Interviewer: The target is a 2Fe-2S iron-sulfur cluster binding domain-containing protein from Paenibacillaceae: MSGNRRVTFLPEERSIEVRPGTTLLDASKRARVAVRTRCDGMASCLMCKVNVDPDQAAALQEPTPAEKRMLGGLLGQGIRLSCQARVKADVTVTVPEDPLKSVIRQKLAEQQREKDELW

The starting antibody Fv, with heavy (HC) and light (LC) chains each numbered sequentially, is: VH: EVQLLESGGGLVQPGGSLRLSCAASGFIHLIDNDSWVRQAPGKGLEWVSSINWINGRPYYADSVKGRFTISRDNSKNTLYLQMNSLRAEDTAVYYCARTDFDLYDLYSDYVVWGQGTTVTVSS VL: QAVLTQPASLSASPGASASLTCTLRSGISLENYSFYWYQQKPGSPPQYLLRYNSGYDKQQGSGVPSRFSGSKDASANAGILLISGLQSEDEADYYCMIIWYSRWVFGGGTKLTVL

Backbone model:
């Protein structure tokens, strides 16, 4: 056994060392990084998505059958399910913004632009 | 409804600069990619640049790397394309586009193109 | 080597079907990509028609008739746009696209003529 693997979560830049085969979701919990989930890691929802750059893809085990079923064409865009993706080597992944915060930000931005147009 | 509106096109000499804007309105969905796509007269569609909403990183076609910069102003829900060192081959209609909004919402059909803004680079 | 290859032109009769191919370069796995299809008429912006990844993972664009459908041909490593019951207004340019790590990759387009 060559020991632990470093998992880095962006944008927060938090890292944790884990054993090979640990899921990204378990690593995120240990690193105190919030990753949404509704299905407790059962791969029956799309809430636990993370983004992986192409140069990082080989640091994770191949997509699981559940990931292929749930993600489909999103796999080619670098999306993985953190509850399914297991660490092989040191890896950096990006956690998407909380959907609620994103919706609120977009609504506020639209209101500000409408206000600016009136003045 | 859902709208994308480009602006900032015009006539410019080679070596000049322009900044394109794309204002988005009517969106309440999480979006996957904001992109610029161009079409030169009589030619096909060419991807120019994207910004990934998850990792915040810009991506560029080889033909524009080092000359164009994509950015977002989240406070205004506006996408920009700063075009420097313009060349005659950059002459095109520039569209902003968003596609595949089903990252969080299956069967979403919010795949939207703007109307385009024309950039002409000539002496 | 182009990532996506489309034939430059295709002709078909009114009422017939047209099958437009969009071939991925050898070595790129068909199963990991949705194929996005667009129609463009002269002087107009492209219009989104549909996305197809699989029978369970697909999307029809708003207002796009069901006679437009997508599929994949694994033996040809290609996405397919099928237009059945061809009408004269289907005469247009058709583009396919995939997304690879936020990069949009377009085919060269097919000009469909309805004779």

Every structure and effect on binding here comes from computation, not experiment.

How does combining LC E31D and N53H change binding?

Designer: It leaves predicted binding about as is. The shorter LC Asp31 loses the salt bridge to target Lys68, while LC His53 rests against target Gly72 and hydrogen-bonds to the Gly73 backbone. These changes may offset each other. The starting design remains the running best.

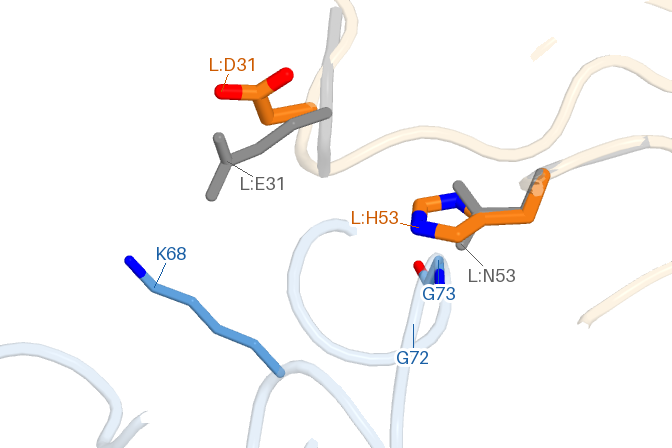
LC E31D and N53H, with old side chains gray, new ones orange, and target Lys68, Gly72 and Gly73 blue. These views use one predicted model apiece and draw its polar contacts as dashes; the text counts only contacts that most of the models share.

Interviewer: How's binding affected by HC G26Y and R57Y with LC D57R?

Designer: Very negatively, in the prediction. HC Gly26 has a backbone hydrogen bond to target Glu110, and HC Arg57 a salt bridge to target Asp53 that tyrosine cannot reproduce. The variant has no reliable modelled placement, so its contacts are unknown.

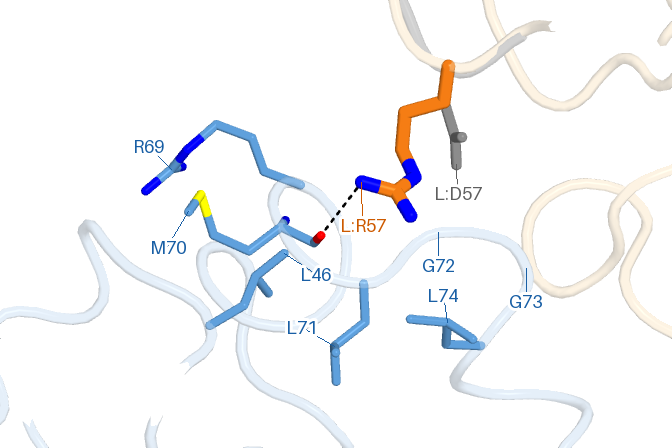
LC D57R with target Leu46 and Arg69 through Leu74.

Interviewer: Is HC F101I with LC W100Y a gain, a loss or neutral?

Designer: A predicted gain, and both carry forward. HC Ile101 makes a hydrophobic contact with target Leu74, where phenylalanine has no steady partner. LC Tyr100 only grazes target Pro54, which tryptophan packs against. Neither substitution can be credited alone.

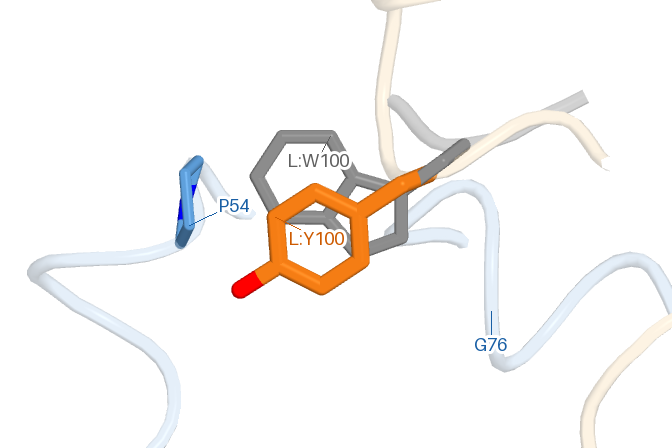
LC W100Y with target Pro54 and Gly76.

Interviewer: Does HC N52Q with LC I99L and Y101F make the binder stick better?

Designer: No, predicted binding is far worse. Local contacts don't explain it: HC Gln52 gains a hydrogen bond to target Asn51, LC Leu99 still meets target Gln77, and LC Phe101 keeps tyrosine's contacts. Losses elsewhere may matter, including the bonds from HC Asn55 to target Asp53 and LC Glu31 to target Lys68.

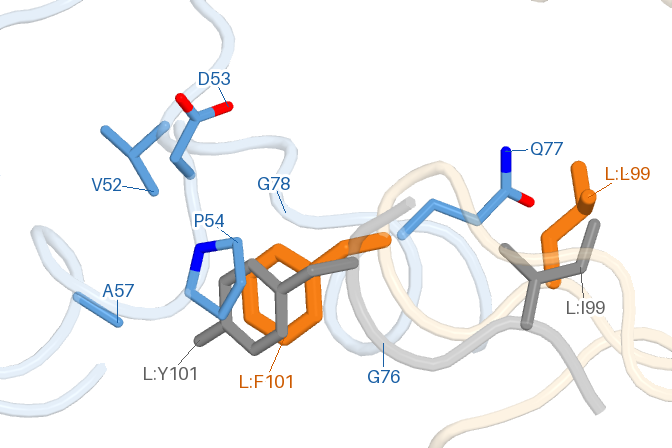
LC I99L and Y101F with target Val52 through Pro54 and Gly76 through Gly78.

Interviewer: What do HC L30N, R57E and D105M do to binding?

Designer: They erode predicted binding. HC Glu57 loses the salt bridge and puts a like charge near target Asp53, a plausible cause. HC Asn30 trades packing against target Pro99 for a hydrogen bond to the Glu97 backbone, and HC Met105 finds no steady partner.

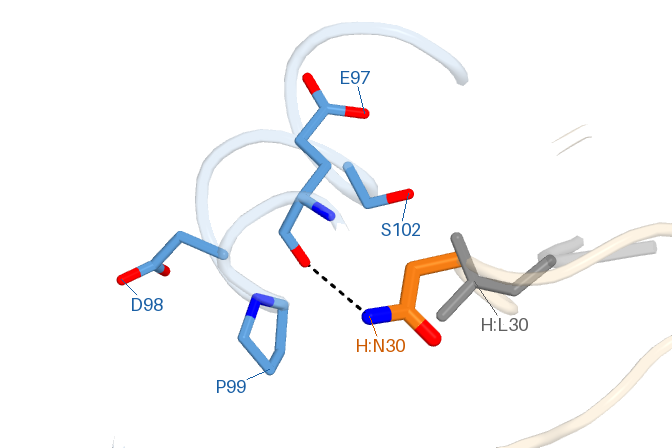
HC L30N with target Glu97, Asp98, Pro99 and Ser102.

Interviewer: How's binding affected by HC H29F, D32S and I101V?

Designer: It isn't, really, in the prediction. HC Phe29 skims target Gln106 as histidine does, and HC Ser32 loses only a faint touch on target Gln77. The smaller HC Val101 gives up target Leu74, which suggests that contact is not essential.

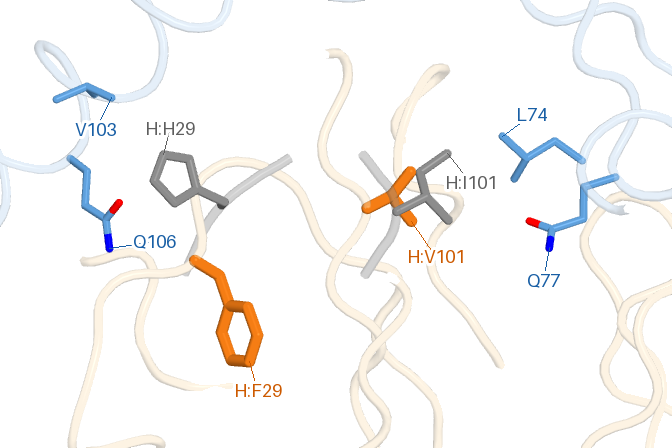
HC H29F and I101V with target Leu74, Gln77, Val103 and Gln106.

Interviewer: How would you label HC I101D with LC D57L and Y100N: gain, loss or neutral?

Designer: A large predicted loss. Both replaced LC residues make only glancing contacts, whereas HC Ile101 lies against target Leu74, where a charge could be costly. That remains an inference, since no dependable complex emerges.

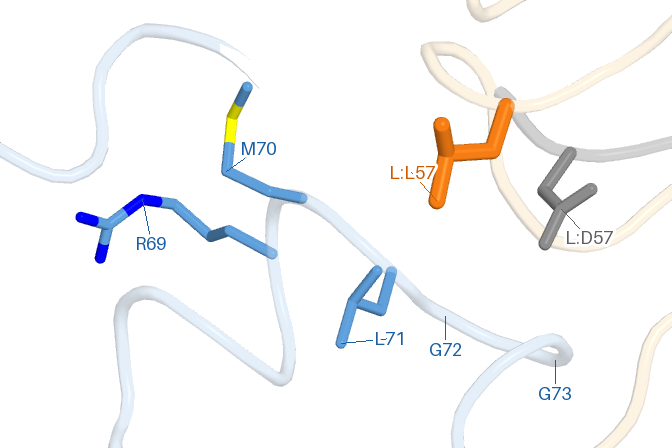
LC D57L with target Arg69 through Gly73.

Interviewer: Do HC I28T and Y104L with LC S34T improve binding?

Designer: No, they make predicted binding worse. HC Leu104 keeps target Pro99 but, lacking tyrosine's ring and hydroxyl, loses the packing against target Met47 and the hydrogen bond to the Glu97 backbone. That seems the likeliest cause, as the other two positions hardly reach the target before or after.

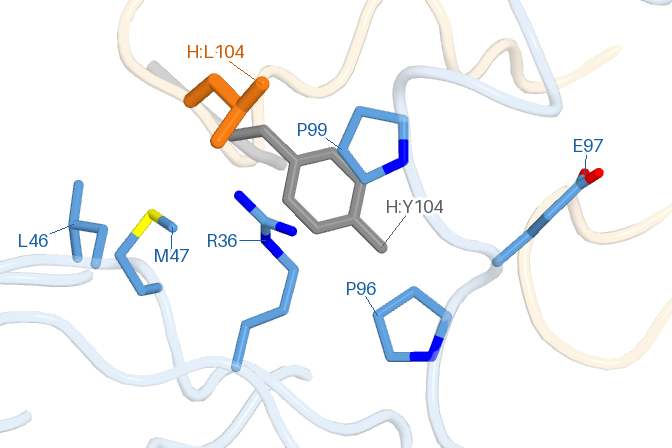
HC Y104L with target Met47, Glu97, Pro99 and neighbours.

Interviewer: Explain briefly how HC I101L and D102G with LC D57N change binding.

Designer: They sharply erode predicted binding. HC Ile101 contacts target Leu74, while the two aspartates only brush the target. Leucine branches differently and glycine loosens the backbone, so the HC loop might change shape, but there is no trustworthy bound structure to tell.

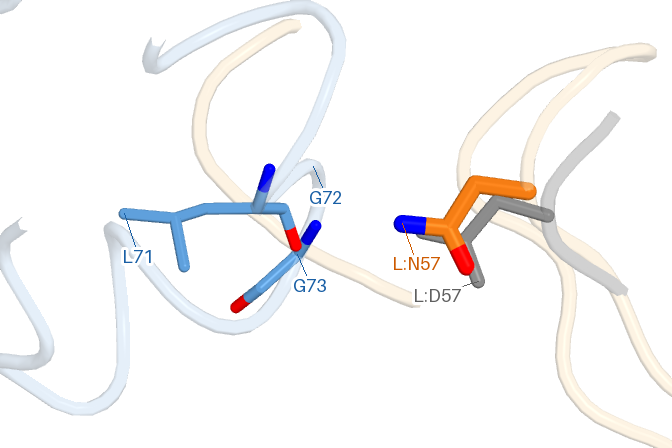
LC D57N, laid onto the earlier design's pose, with target Leu71, Gly72 and Gly73.

Interviewer: How's binding affected by HC D109E with LC I28F and N32Y?

Designer: Positively, by prediction, and all three join the running best. LC Tyr32 keeps the backbone hydrogen bond to target Gly76 and adds packing against Lys68 and Leu75. The longer HC Glu109 reaches target Gln77 with a hydrogen bond, while LC position 28 stays out of steady contact. Either the added ring or the added reach could help.

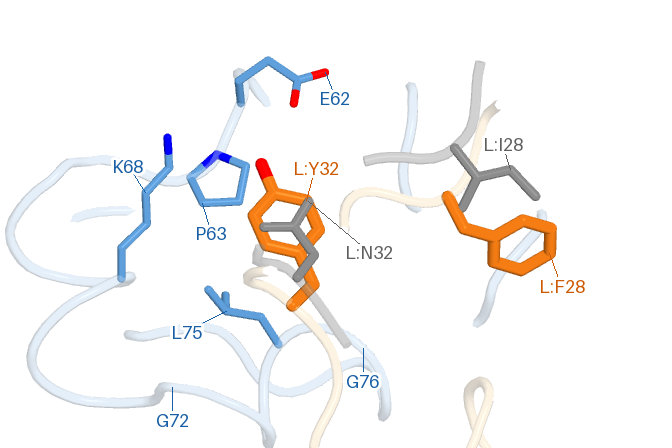
LC I28F and N32Y with target Lys68, Leu75, Gly76 and neighbours.

Interviewer: Gain, loss or neutral for HC G26R, I28Q and N55Y?

Designer: A predicted loss. HC Arg26 drops the backbone hydrogen bond to target Glu110, and HC Gln28 loses isoleucine's packing against target Gln106. HC Tyr55 covers more surface, including target Val50 and Pro96, but forfeits asparagine's hydrogen bonds to target Asn51 and Asp53. The extra packing apparently cannot compensate.

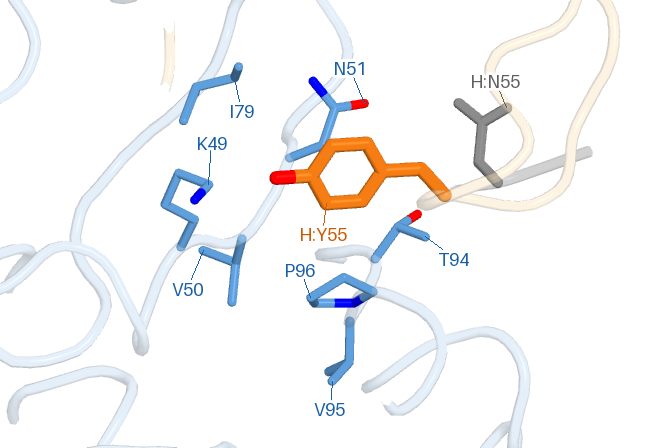
HC N55Y with target Val50, Asn51 and Thr94 through Pro96.

Interviewer: Does the binder hold on better with HC F27H and L106R plus LC I99V?

Designer: No, predicted binding stays roughly where it is. HC Arg106 retains target Leu46 and adds Met70, perhaps using its hydrocarbon stem as a stand-in for leucine. LC Val99 still meets target Gln77, and HC position 27 has no steady contact either way.

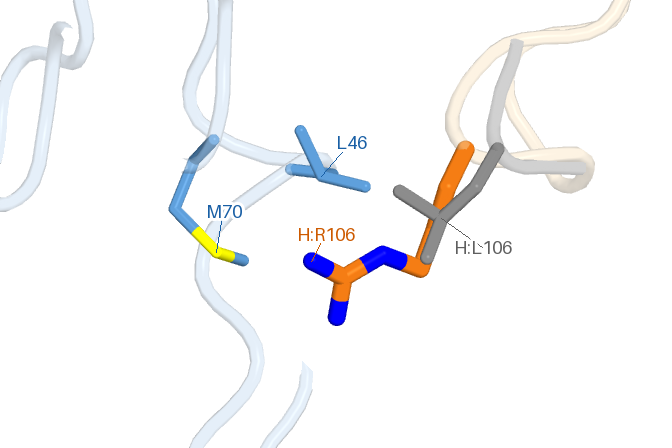
HC L106R with target Leu46 and Met70.

Interviewer: How do HC L30P, W53Y and D102S change binding?

Designer: They leave predicted binding much as it is. HC Pro30 meets target Val103 instead of Glu97 and Pro99, and HC Ser102 grazes target Lys49 and Leu74. HC Tyr53 loses tryptophan's packing against target Arg105 and Gln106, so those contacts appear dispensable in this combination.

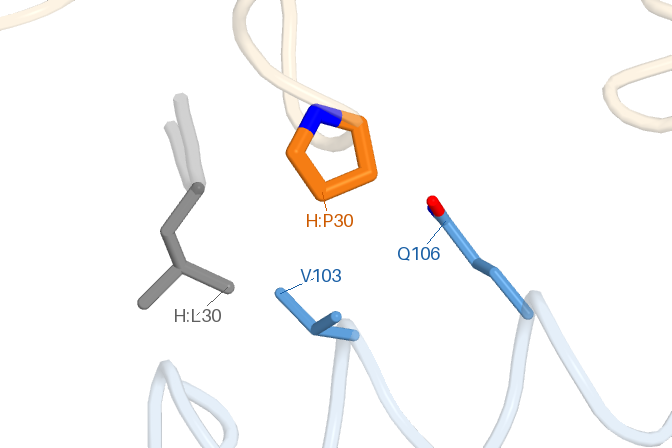
HC L30P with target Val103 and Gln106, the old binder laid onto the new pose.

Interviewer: How's binding affected by HC L30I and D102G with LC D57N?

Designer: Positively, in the prediction, making this the running best. The local contacts don't show why: HC Ile30 keeps target Pro99, HC Gly102 has no steady partner, and LC Asn57 loses a hydrogen bond to the target's Gly73 backbone. Adjustments elsewhere may help, as HC Glu109 now packs against target Gly73 and LC Tyr32 hydrogen-bonds to target Glu62.

HC D102G and LC D57N also appear in the much poorer trial with HC I101L. That casts suspicion on the leucine, although the surrounding design differs too.

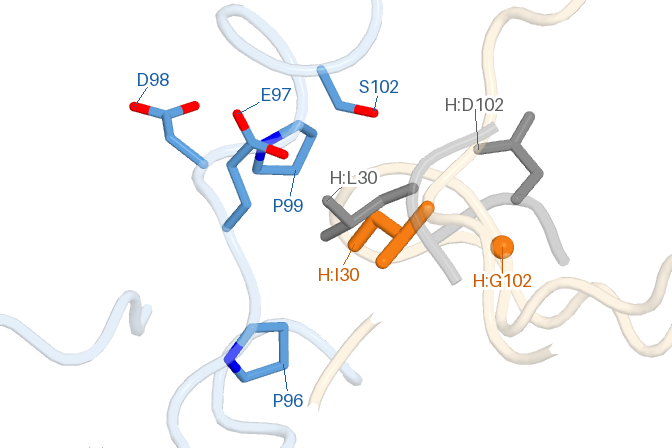
HC L30I and D102G with target Pro96 through Pro99 and Ser102.

Interviewer: Is the HC F27Q, R57W and E109H variant a gain, a loss or neutral?

Designer: A large predicted loss. HC Trp57 cannot keep the salt bridge to target Asp53, HC His109 leaves target Gly73 and Leu74, and HC Gln27 loses a light touch on target Val103. The binder also shifts, breaking the backbone hydrogen bonds from HC Ala24 and Gly26 to target Arg113 and Glu110, so the damage seems to spread.

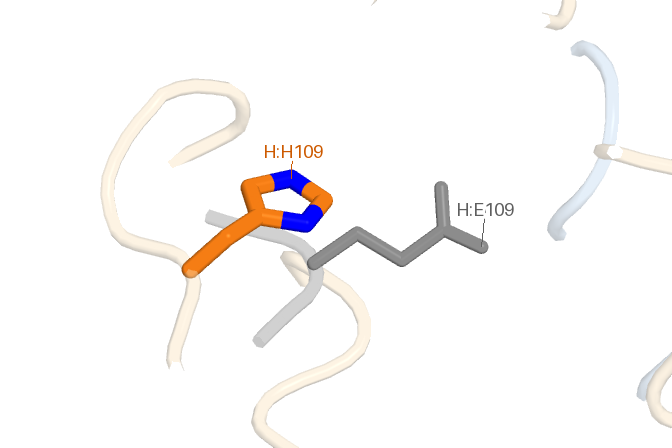
HC E109H, the old binder laid onto the new pose, with no target residue near enough to draw.

Interviewer: Do HC Y107R and E109F make the binder stick better?

Designer: No, they make predicted binding worse. HC Tyr107 lies against target Leu46, Leu71 and Leu74, a hydrophobic patch that probably suits a ring better than a charge. HC Arg107 loses that packing, and HC Phe109 loses glutamate's contacts with target Gly73 and Leu74. Either could be responsible.

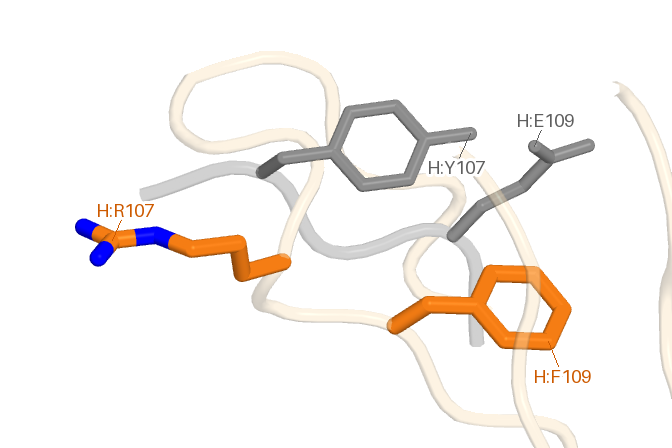
HC Y107R and E109F, the old binder laid onto the new pose, with no target residue near enough to draw.

Interviewer: How do HC H29F and T99S change binding?

Designer: They leave predicted binding about the same, so neither is kept. HC Phe29 settles against target Val103, whereas histidine only skims target Ser102 and Gln106. HC Ser99, like threonine, just brushes target Gln77. The new hydrophobic contact seems to add little.

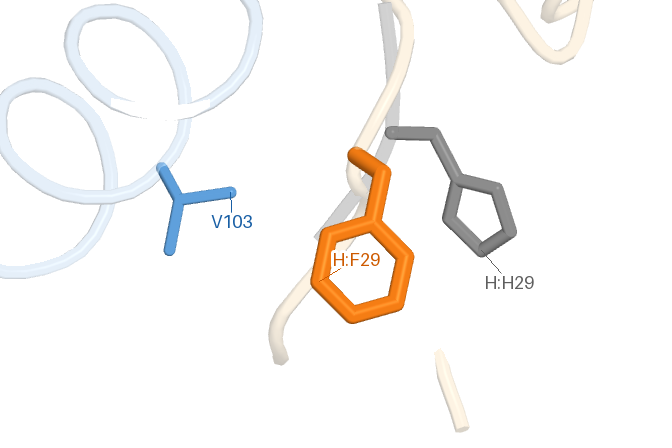
HC H29F with target Val103.

Interviewer: Which design is best overall?

Designer: The one carrying HC L30I, F101I, D102G and D109E with LC I28F, N32Y, D57N and W100Y. It is predicted to bind far better than the start, with a confidently modelled interface: VH: EVQLLESGGGLVQPGGSLRLSCAASGFIHIIDNDSWVRQAPGKGLEWVSSINWINGRPYYADSVKGRFTISRDNSKNTLYLQMNSLRAEDTAVYYCARTDIGLYDLYSEYVVWGQGTTVTVSS VL: QAVLTQPASLSASPGASASLTCTLRSGFSLEYYSFYWYQQKPGSPPQYLLRYNSGYNKQQGSGVPSRFSGSKDASANAGILLISGLQSEDEADYYCMIIYYSRWVFGGGTKLTVL

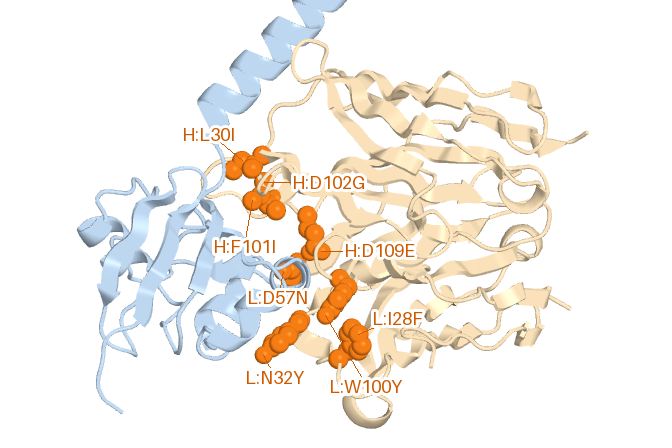
The final complex, target pale blue and binder pale orange, with side chains that differ from the start as orange spheres.

Interviewer: What does this target want from a binder?

Designer: The predictions favor polar partners for target Asp53: a positive HC Arg57 and a hydrogen-bonding HC Asn55. Every trial replacing that arginine fares worse, though always alongside other substitutions.

They also favor hydrophobic and aromatic packing, with HC Ile101 and Tyr107 around target Leu74, and HC Ile30, Leu103 and Tyr104 on target Pro99. HC Glu109 lies along target Gly73 and Leu74. LC Tyr32 and Tyr101 pack on either side of target Gly76 while bonding to its backbone. The final model also pairs acidic LC Glu31 and HC Asp105 with target Lys68 and Arg38, and the backbone of HC Ala24, Gly26 and Lys76 with the target helix bearing Glu110 and Arg113.

The predictions disfavor combinations with bulk at HC 26 or 55, aspartate or leucine at HC 101, loss of the ring at HC 104 or 107, or a ring at HC 109. Even the conservative trio of HC N52Q with LC I99L and Y101F fares poorly, while HC 29, 53 and 106 look more tolerant. Because the substitutions come in groups, each preference at a single position remains an inference.